# Fitting a helical minibinder to a Fic-like C-terminal domain

A surface that mixes aliphatic side chains, aromatic rings and charged groups sets a binder a chemical problem: it has to cover the greasy parts while offering partners to the polar atoms it takes away from water. Here that surface belongs to a Bacteroidales protein, the Filamentation induced by cAMP protein Fic-like C-terminal domain-containing protein, and the sequence may represent just one of its domains.

Target sequence: METLILSFNDEYMTSAEIMGAIGLKDRKSFSELYLNAALSEKAIERKYPNTPRHPRQQYRMTEQAKTWKEGYEKKNK

Starting minibinder, 93 residues: HLSKEELRLPVGILRIIFVFGAAKAFREGDKKLLKEVGKALVKETRSYFPNLSPELQRQLKETYKAITGGASKKSALKKIFSFLDDIKEAIDQ

This is the structural model for those sequences.
Amino acid sequence: METLILSFNDEYMTSAEIMGAIGLKDRKSFSELYLNAALSEKAIERKYPNTPRHPRQQYRMTEQAKTWKEGYEKKNK
Amino acid sequence: HLSKEELRLPVGILRIIFVFGAAKAFREGDKKLLKEVGKALVKETRSYFPNLSPELQRQLKETYKAITGGASKKSALKKIFSFLDDIKEAIDQ
């Protein structure tokens, strides 16, 4: 069974796209509970790391997270 | 030597995988998928963190029940977030 982790794979997504996919309505809660937490855990990275508030900022999984996800997918074939 | 930030990577991976998976399953009303997401969360958490405290084991069970037992999407997602944050705090100790 394919999960939403494949849609977050190698593709950059905006915060609005991620928030819409998760369905959280409070942008502050989304940023604190999901986005900023995942950034600090090194699971995702910014497209424009030197401009955190870039008007077209996007996020994707880090190489470390992709490596773990590939192992997970093999296990759950 | 691994830093505490590097030891937090599995928490982040669980966050992005299972929040997305649960949210999708709730949005689609797919009860089978919700059960699969809950089972996978338990399995993967225990695999990566085999020595959870009794309190964290209890929280894992409650999170599983929230995902699979008919709680609202908002309540279940908050349980996932809280559980993962508590694991991360335990790593910092």

Nothing here is measured: the structures are predictions, and every statement about binding is inferred from them.

In the starting model, binder helix 1 runs across the target from W68, past E41 and Y34, to I22. Helix 2 meets target W68 and Y72, while helix 4 lies against target L24, L33 and E41. Each mutant is made from the best design so far, called the reference, and compared with it. Its substitutions carry forward only if it becomes the new reference.

## Helix 1 and the surface around target Y34

The first mutant is R15K+F81I. Binder R15 lies along target Y34, A37 and A38, hydrogen bonds to the L33 backbone and forms a salt bridge with E41. Binder F81 covers target L24, L33 and Y34. The pair is predicted to be severely damaging, and the binder can no longer be placed reliably. Lysine keeps the charge but lacks the broad guanidinium group that can span a carbonyl and a carboxylate, while isoleucine has less reach than phenylalanine. Either could be responsible.

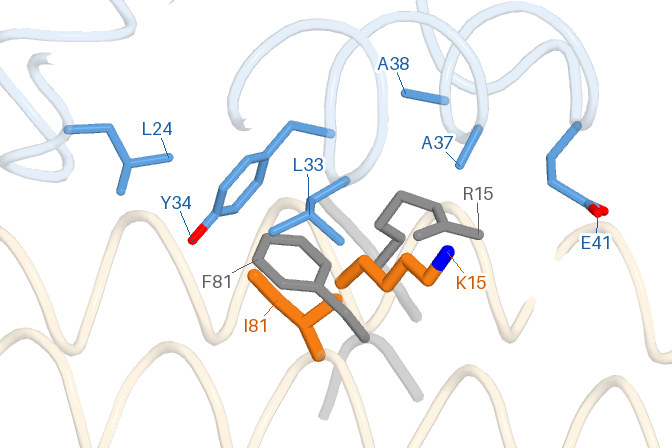
R15K+F81I beside target L24, L33, Y34 and E41, with old side chains in gray, new ones in orange and target residues in blue. Here and below, any dashes link polar atoms that lie close in one sampled model; the text goes by what most predictions agree on, which may be fewer bonds.

In R8L+F20Q, binder R8 only grazes target E41, whereas binder F20 rests against target F8 and A21. The mutant ranks better and becomes the reference. Binder L8 stays peripheral, but Q20 now hydrogen bonds to target Y34, which loses its contact with binder I16. Giving the tyrosine a polar partner plausibly explains the gain, although R8L may contribute.

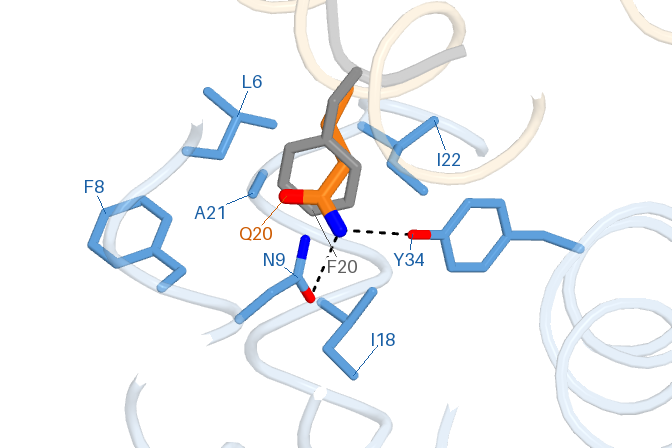
F20Q among target F8, A21, I22 and Y34.

V19M+Y48L+K88V is spread across the interface. Binder V19 sits on target I22 and Y34, binder Y48 on target W68 and Y72, and binder K88 hydrogen bonds to target S40 and pairs with E41. The combination is expected to reduce affinity sharply, and no convincing complex emerges. Methionine may crowd the valine's site, leucine offers less ring-covering surface than tyrosine, and valine cannot make the lysine's polar contacts, but these costs cannot be separated.

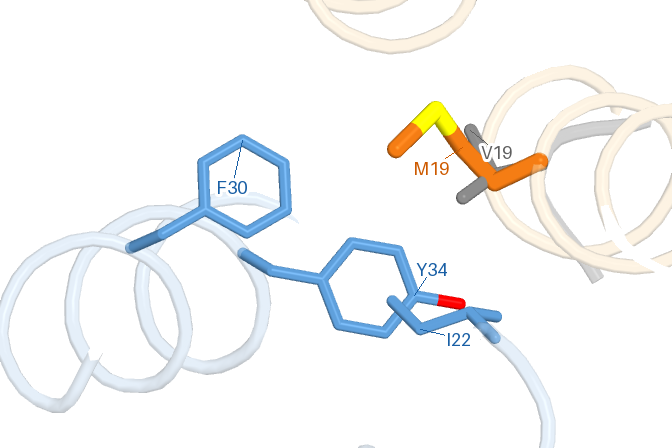
V19M next to target I22, F30 and Y34.

Next comes I13L+K43A+Y48W. Binder I13 contacts target A65 and W68, binder K43 brushes target Y72 and N76, and binder Y48 leans on target W68 and Y72. This mutant ranks far worse, with no dependable binding geometry. A differently branched side chain and a larger ring may fit poorly together around target W68, though that remains conjecture.

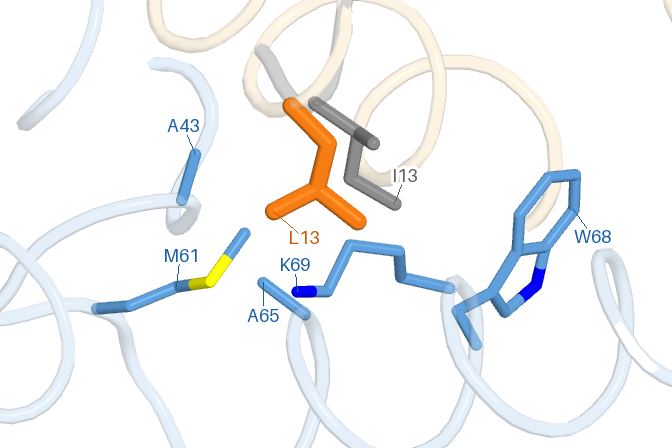
I13L, laid onto the reference pose, near target A65, W68 and K69.

F81M+S82R alters neighbours on helix 4. Binder F81 touches target L24, L33 and Y34, while binder S82 has no lasting partner. The pair is predicted to be beneficial and is carried forward. M81 keeps target L33 and Y34 but releases L24. Elsewhere, binder I16 trades target I44 for Y34, binder F18 reaches target L4, and binder E44 leaves target Y72. Flexible methionine may let the helices settle more comfortably, but a role for the arginine cannot be excluded.

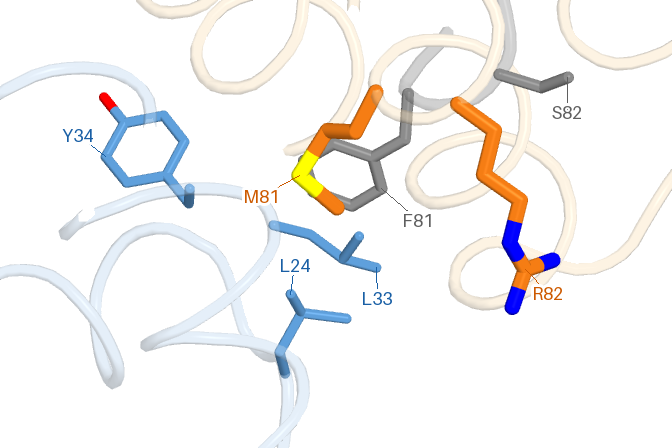
F81M+S82R with target L24, L33 and Y34.

With V11H+Q20Y, the residues replaced are binder V11, which lies against target E41, and binder Q20, the hydrogen-bond partner of target Y34. The change is predicted to impair binding greatly, leaving the binder's placement uncertain. Tyrosine can also hydrogen bond, but its hydroxyl sits at the end of a rigid ring and may overshoot the glutamine's partner. The bulkier histidine could be a problem too.

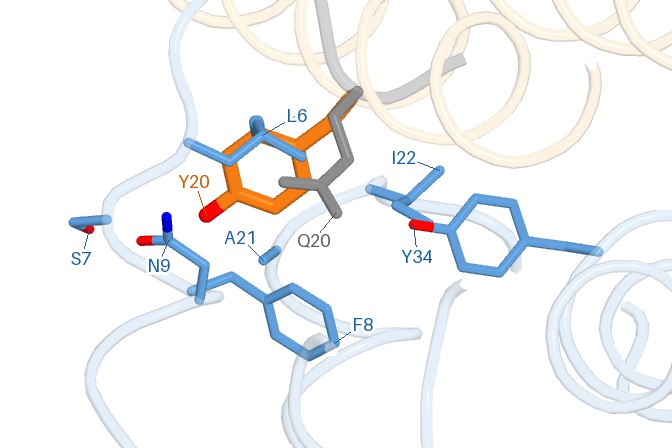
Q20Y amid target F8, A21, I22 and Y34.

R15E+K24Q+K78R involves binder R15, with its links to the target L33 backbone and E41; binder K24, which makes no persistent contact; and binder K78, which hydrogen bonds to target S29. It ranks far below the reference and yields no trustworthy model of the complex. The charge reversal is the likeliest culprit, since glutamate would face target E41 and cannot donate a hydrogen bond to a backbone carbonyl.

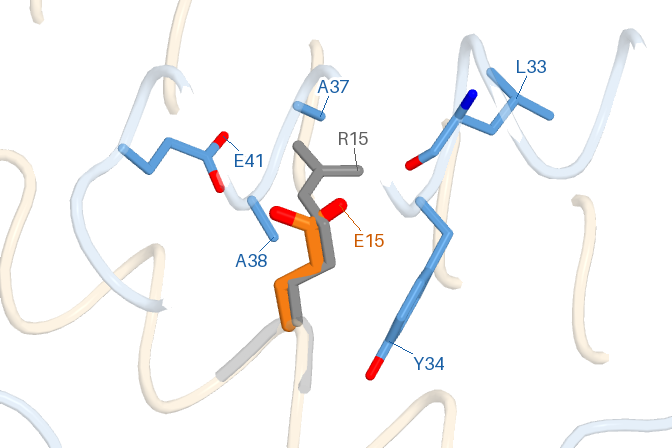
R15E, superposed on the reference pose, with target L33, Y34, A37 and E41.

R15M+K73A replaces the same arginine along with binder K73, a hydrogen-bond donor to the backbone of target I22. A large loss of affinity is expected, and the prediction does not settle on a bound arrangement. Methionine can mimic the arginine's aliphatic stem, but neither new side chain can make the old hydrogen bonds, which suggests that packing alone is insufficient.

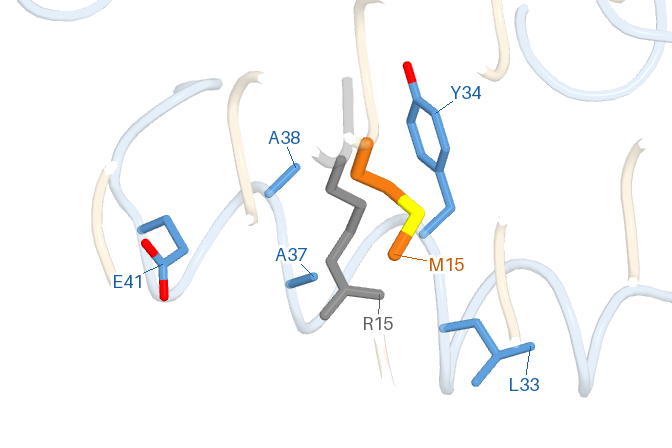
R15M against target L33, Y34, A37, A38 and E41.

## The hydrophobic patch and its borders

In P10I+I16L+G21K, binder P10 has no regular contact, binder I16 nestles among target F8, Y34, A43 and M61, and binder G21 skims target L4. The set is predicted to be advantageous and becomes the reference. Binder I10 now reaches target W68, and L16 adds target I44 to the isoleucine's partners, while K21 remains marginal. Binder I17 and E44 gain target Y72, and binder K78 forms a salt bridge with target D26, as some packing on target L4 and I5 disappears. Fuller coverage of the hydrophobic surface is a reasonable explanation, though no single substitution can claim it.

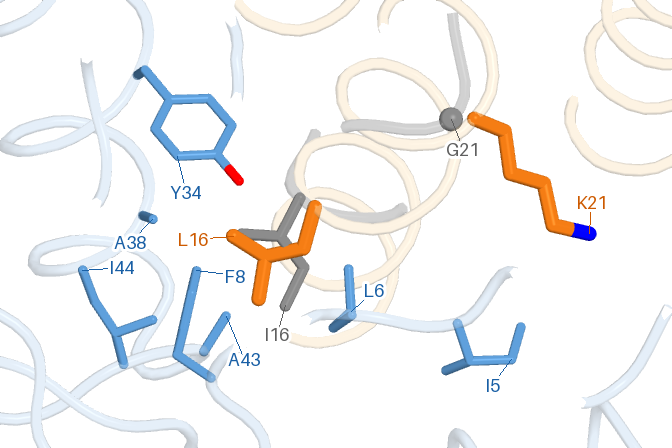
I16L+G21K with target I5, F8, Y34, A43 and I44.

K21G+M81F restores two starting residues. Binder K21 is only just in touch with target L4, and binder M81 rests on target L33 and Y34. The reversion is predicted to be strongly deleterious. G21 makes no stable contact and F81 keeps the methionine's partners, but binder K78 loses its hold on target D26, S29 and L33. The rigid ring, about a helical turn away, may disturb that lysine, and glycine may also make helix 1 less stable.

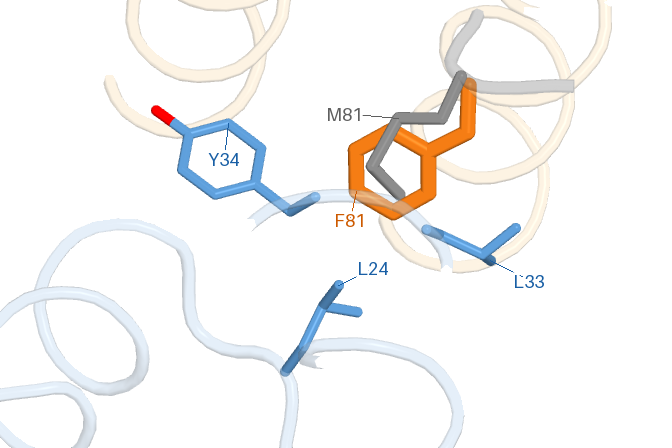
M81F beside target L24, L33 and Y34.

K21G+E44Q combines the same change near target L4 with one at binder E44, which lies against target Y72. This mutant ranks much worse, and its docking is too uncertain to interpret. The recurrence of K21G hints that lysine serves the binder's own helix better than glycine does, but losing the charge at binder position 44 could matter as much.

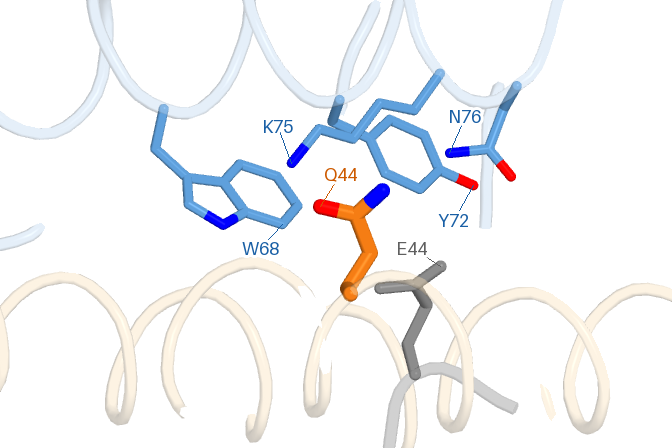
E44Q near target W68, Y72, K75 and N76.

In L9K+L33Y, binder L9 covers target Q64 and A65, and the binder's own L33 makes glancing contact with target M1. The pair is expected to reduce affinity, so the reference stands. K9 hydrogen bonds to target Q64 and touches K42 but gives up A65, while binder Y33 finds no consistent partner. The new bond may not repay the lost hydrophobic contact and the approach of like charges, and the tyrosine could affect the binder's fold.

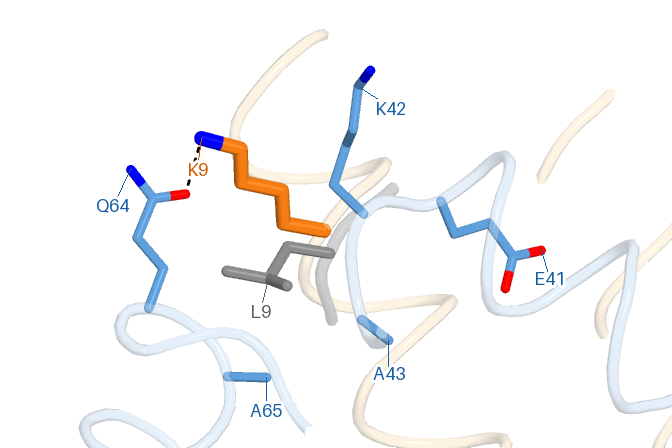
L9K with target K42, Q64 and A65.

I13V+K74E changes binder I13, on target A65 and W68, and binder K74, at the fringe of target L24. It is predicted to improve binding, and both substitutions are kept. V13 retains the old partners and adds target K69. E74 settles against target L24 and hydrogen bonds to the backbone of K25 and D26. Binder L14 also gains target W68, and binder K73 gains target G23. A carboxylate can accept hydrogen bonds from a loop's backbone amides, as lysine cannot, which probably helps alongside any better fit from valine.

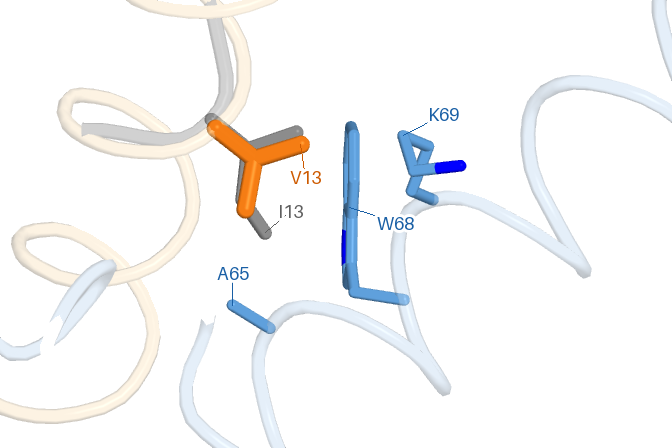
I13V against target A65, W68 and K69.

## Around target L33 and E41

L8N+Q20I+M81Y replaces binder L8, at the edge of target E41; binder Q20, which touches target I5 and hydrogen bonds to Y34; and binder M81, on target L33 and Y34. The result is predicted to be highly damaging. N8 remains peripheral, I20 keeps target I5 without the hydrogen bond, and Y81 keeps only target Y34. Binder R15 loses target A37 and its bond to the L33 backbone, and binder R82 also comes away from target L33. A missing polar partner and a bulky ring may together loosen this region.

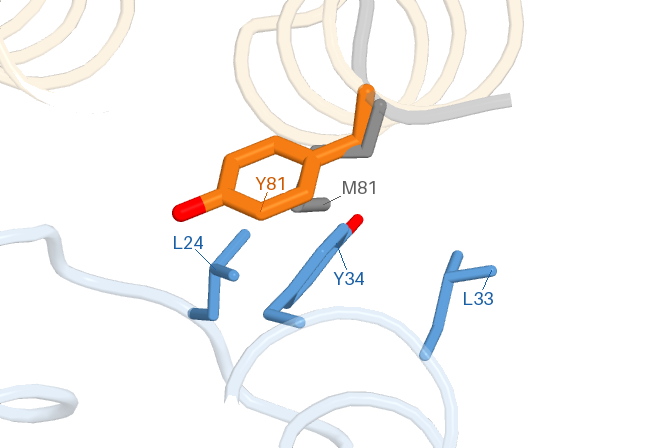
M81Y next to target L24, L33 and Y34.

In R15M+K21M, binder R15 again spans the target L33 backbone and E41 while lying on Y34 and A37, and binder K21 has no settled contact. The mutant ranks far worse. M15 still touches target Y34 and A37, but the hydrogen bond and salt bridge are gone, and M21 gains nothing. This supports the idea that the arginine's polar head matters, although K21M prevents a clean attribution.

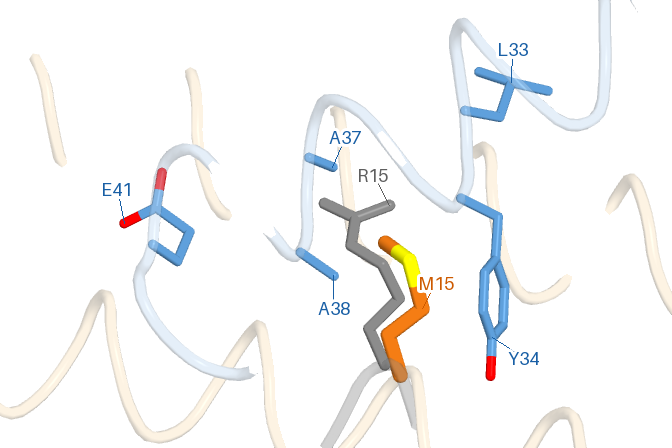
R15M among target L33, Y34, A37 and E41.

## Helix 2 and the target's W68 and Y72 rings

H1S+E44D changes the binder's N-terminal histidine, which does not engage the target steadily, and binder E44, which rests on target Y72. The pair is expected to enhance affinity and becomes the reference. S1 stays uninvolved, whereas D44 both contacts target Y72 and hydrogen bonds to it, and binder Y48 picks up the same ring. The shorter acid seems to position its carboxylate better, though an indirect effect of H1S is possible.

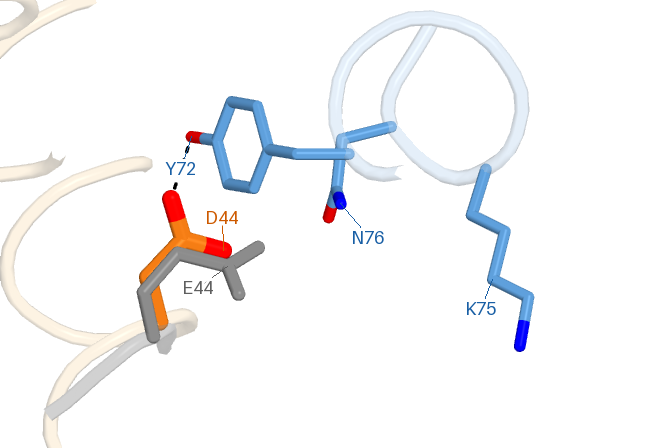
E44D with target Y72, K75 and N76.

I17K+Y48F replaces binder I17, against target K69 and Y72, and binder Y48, against target W68 and Y72. It is predicted to impair binding severely. The binder moves on the target, and neither new residue holds a contact. Binder V13 loses target K69, binder L14 loses target W68, and binder R15 loses its bond to the target L33 backbone. A positive charge in a hydrophobic position beside target K69 is a plausible cause, but removing the tyrosine hydroxyl may contribute.

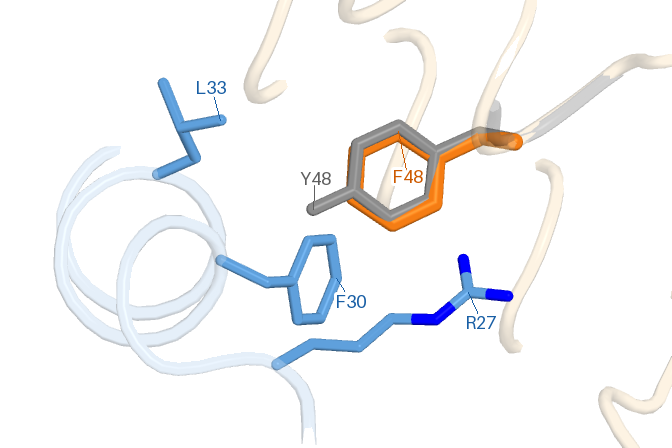
Y48F, with the reference binder laid onto the mutant's pose, near target R27, F30 and L33.

## The whole interface

The best design overall is the H1S+E44D mutant, which also inherits R8L, P10I, I13V, I16L, F20Q, G21K, K74E, F81M and S82R. It ranks far better than the starting design, and its interface is predicted with confidence.

Final sequence: SLSKEELLLIVGVLRLIFVQKAAKAFREGDKKLLKEVGKALVKDTRSYFPNLSPELQRQLKETYKAITGGASKESALKKIMRFLDDIKEAIDQ

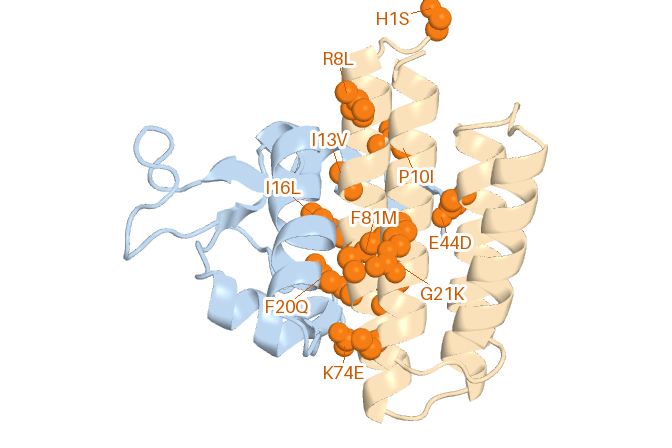
The final complex, with the target in pale blue, the binder in pale orange and side chains that differ from the start as orange spheres.

Because every mutant combines substitutions, the preferences at individual positions are inferences. The predictions favor an aliphatic face on binder helix 1: L9, I10, V13, L14 and I17 along the target helix bearing W68 and Y72, binder L16 against target Y34, I44 and M61, and binder V19 on target I22. Within that face they favor binder R15, bridging the target L33 backbone and E41, and binder Q20, partnering target Y34.

On helix 2, the favored arrangement is a short acid at binder position 44 and tyrosine at 48, both meeting target Y72. On helix 4 it is flexible M81 over target L33 and Y34, with polar side chains matched to nearby groups: binder K73 and E74 to the target backbone from I22 to D26, binder K78 to target D26 and S29, and binder K88 to target S40 and E41.

In the binder, the predictions argue against replacing R15, even with lysine; against aromatic rings at 20 or 81 and isoleucine at 20; against returning to glycine at 21; and against lysine at the hydrophobic positions 9 and 17.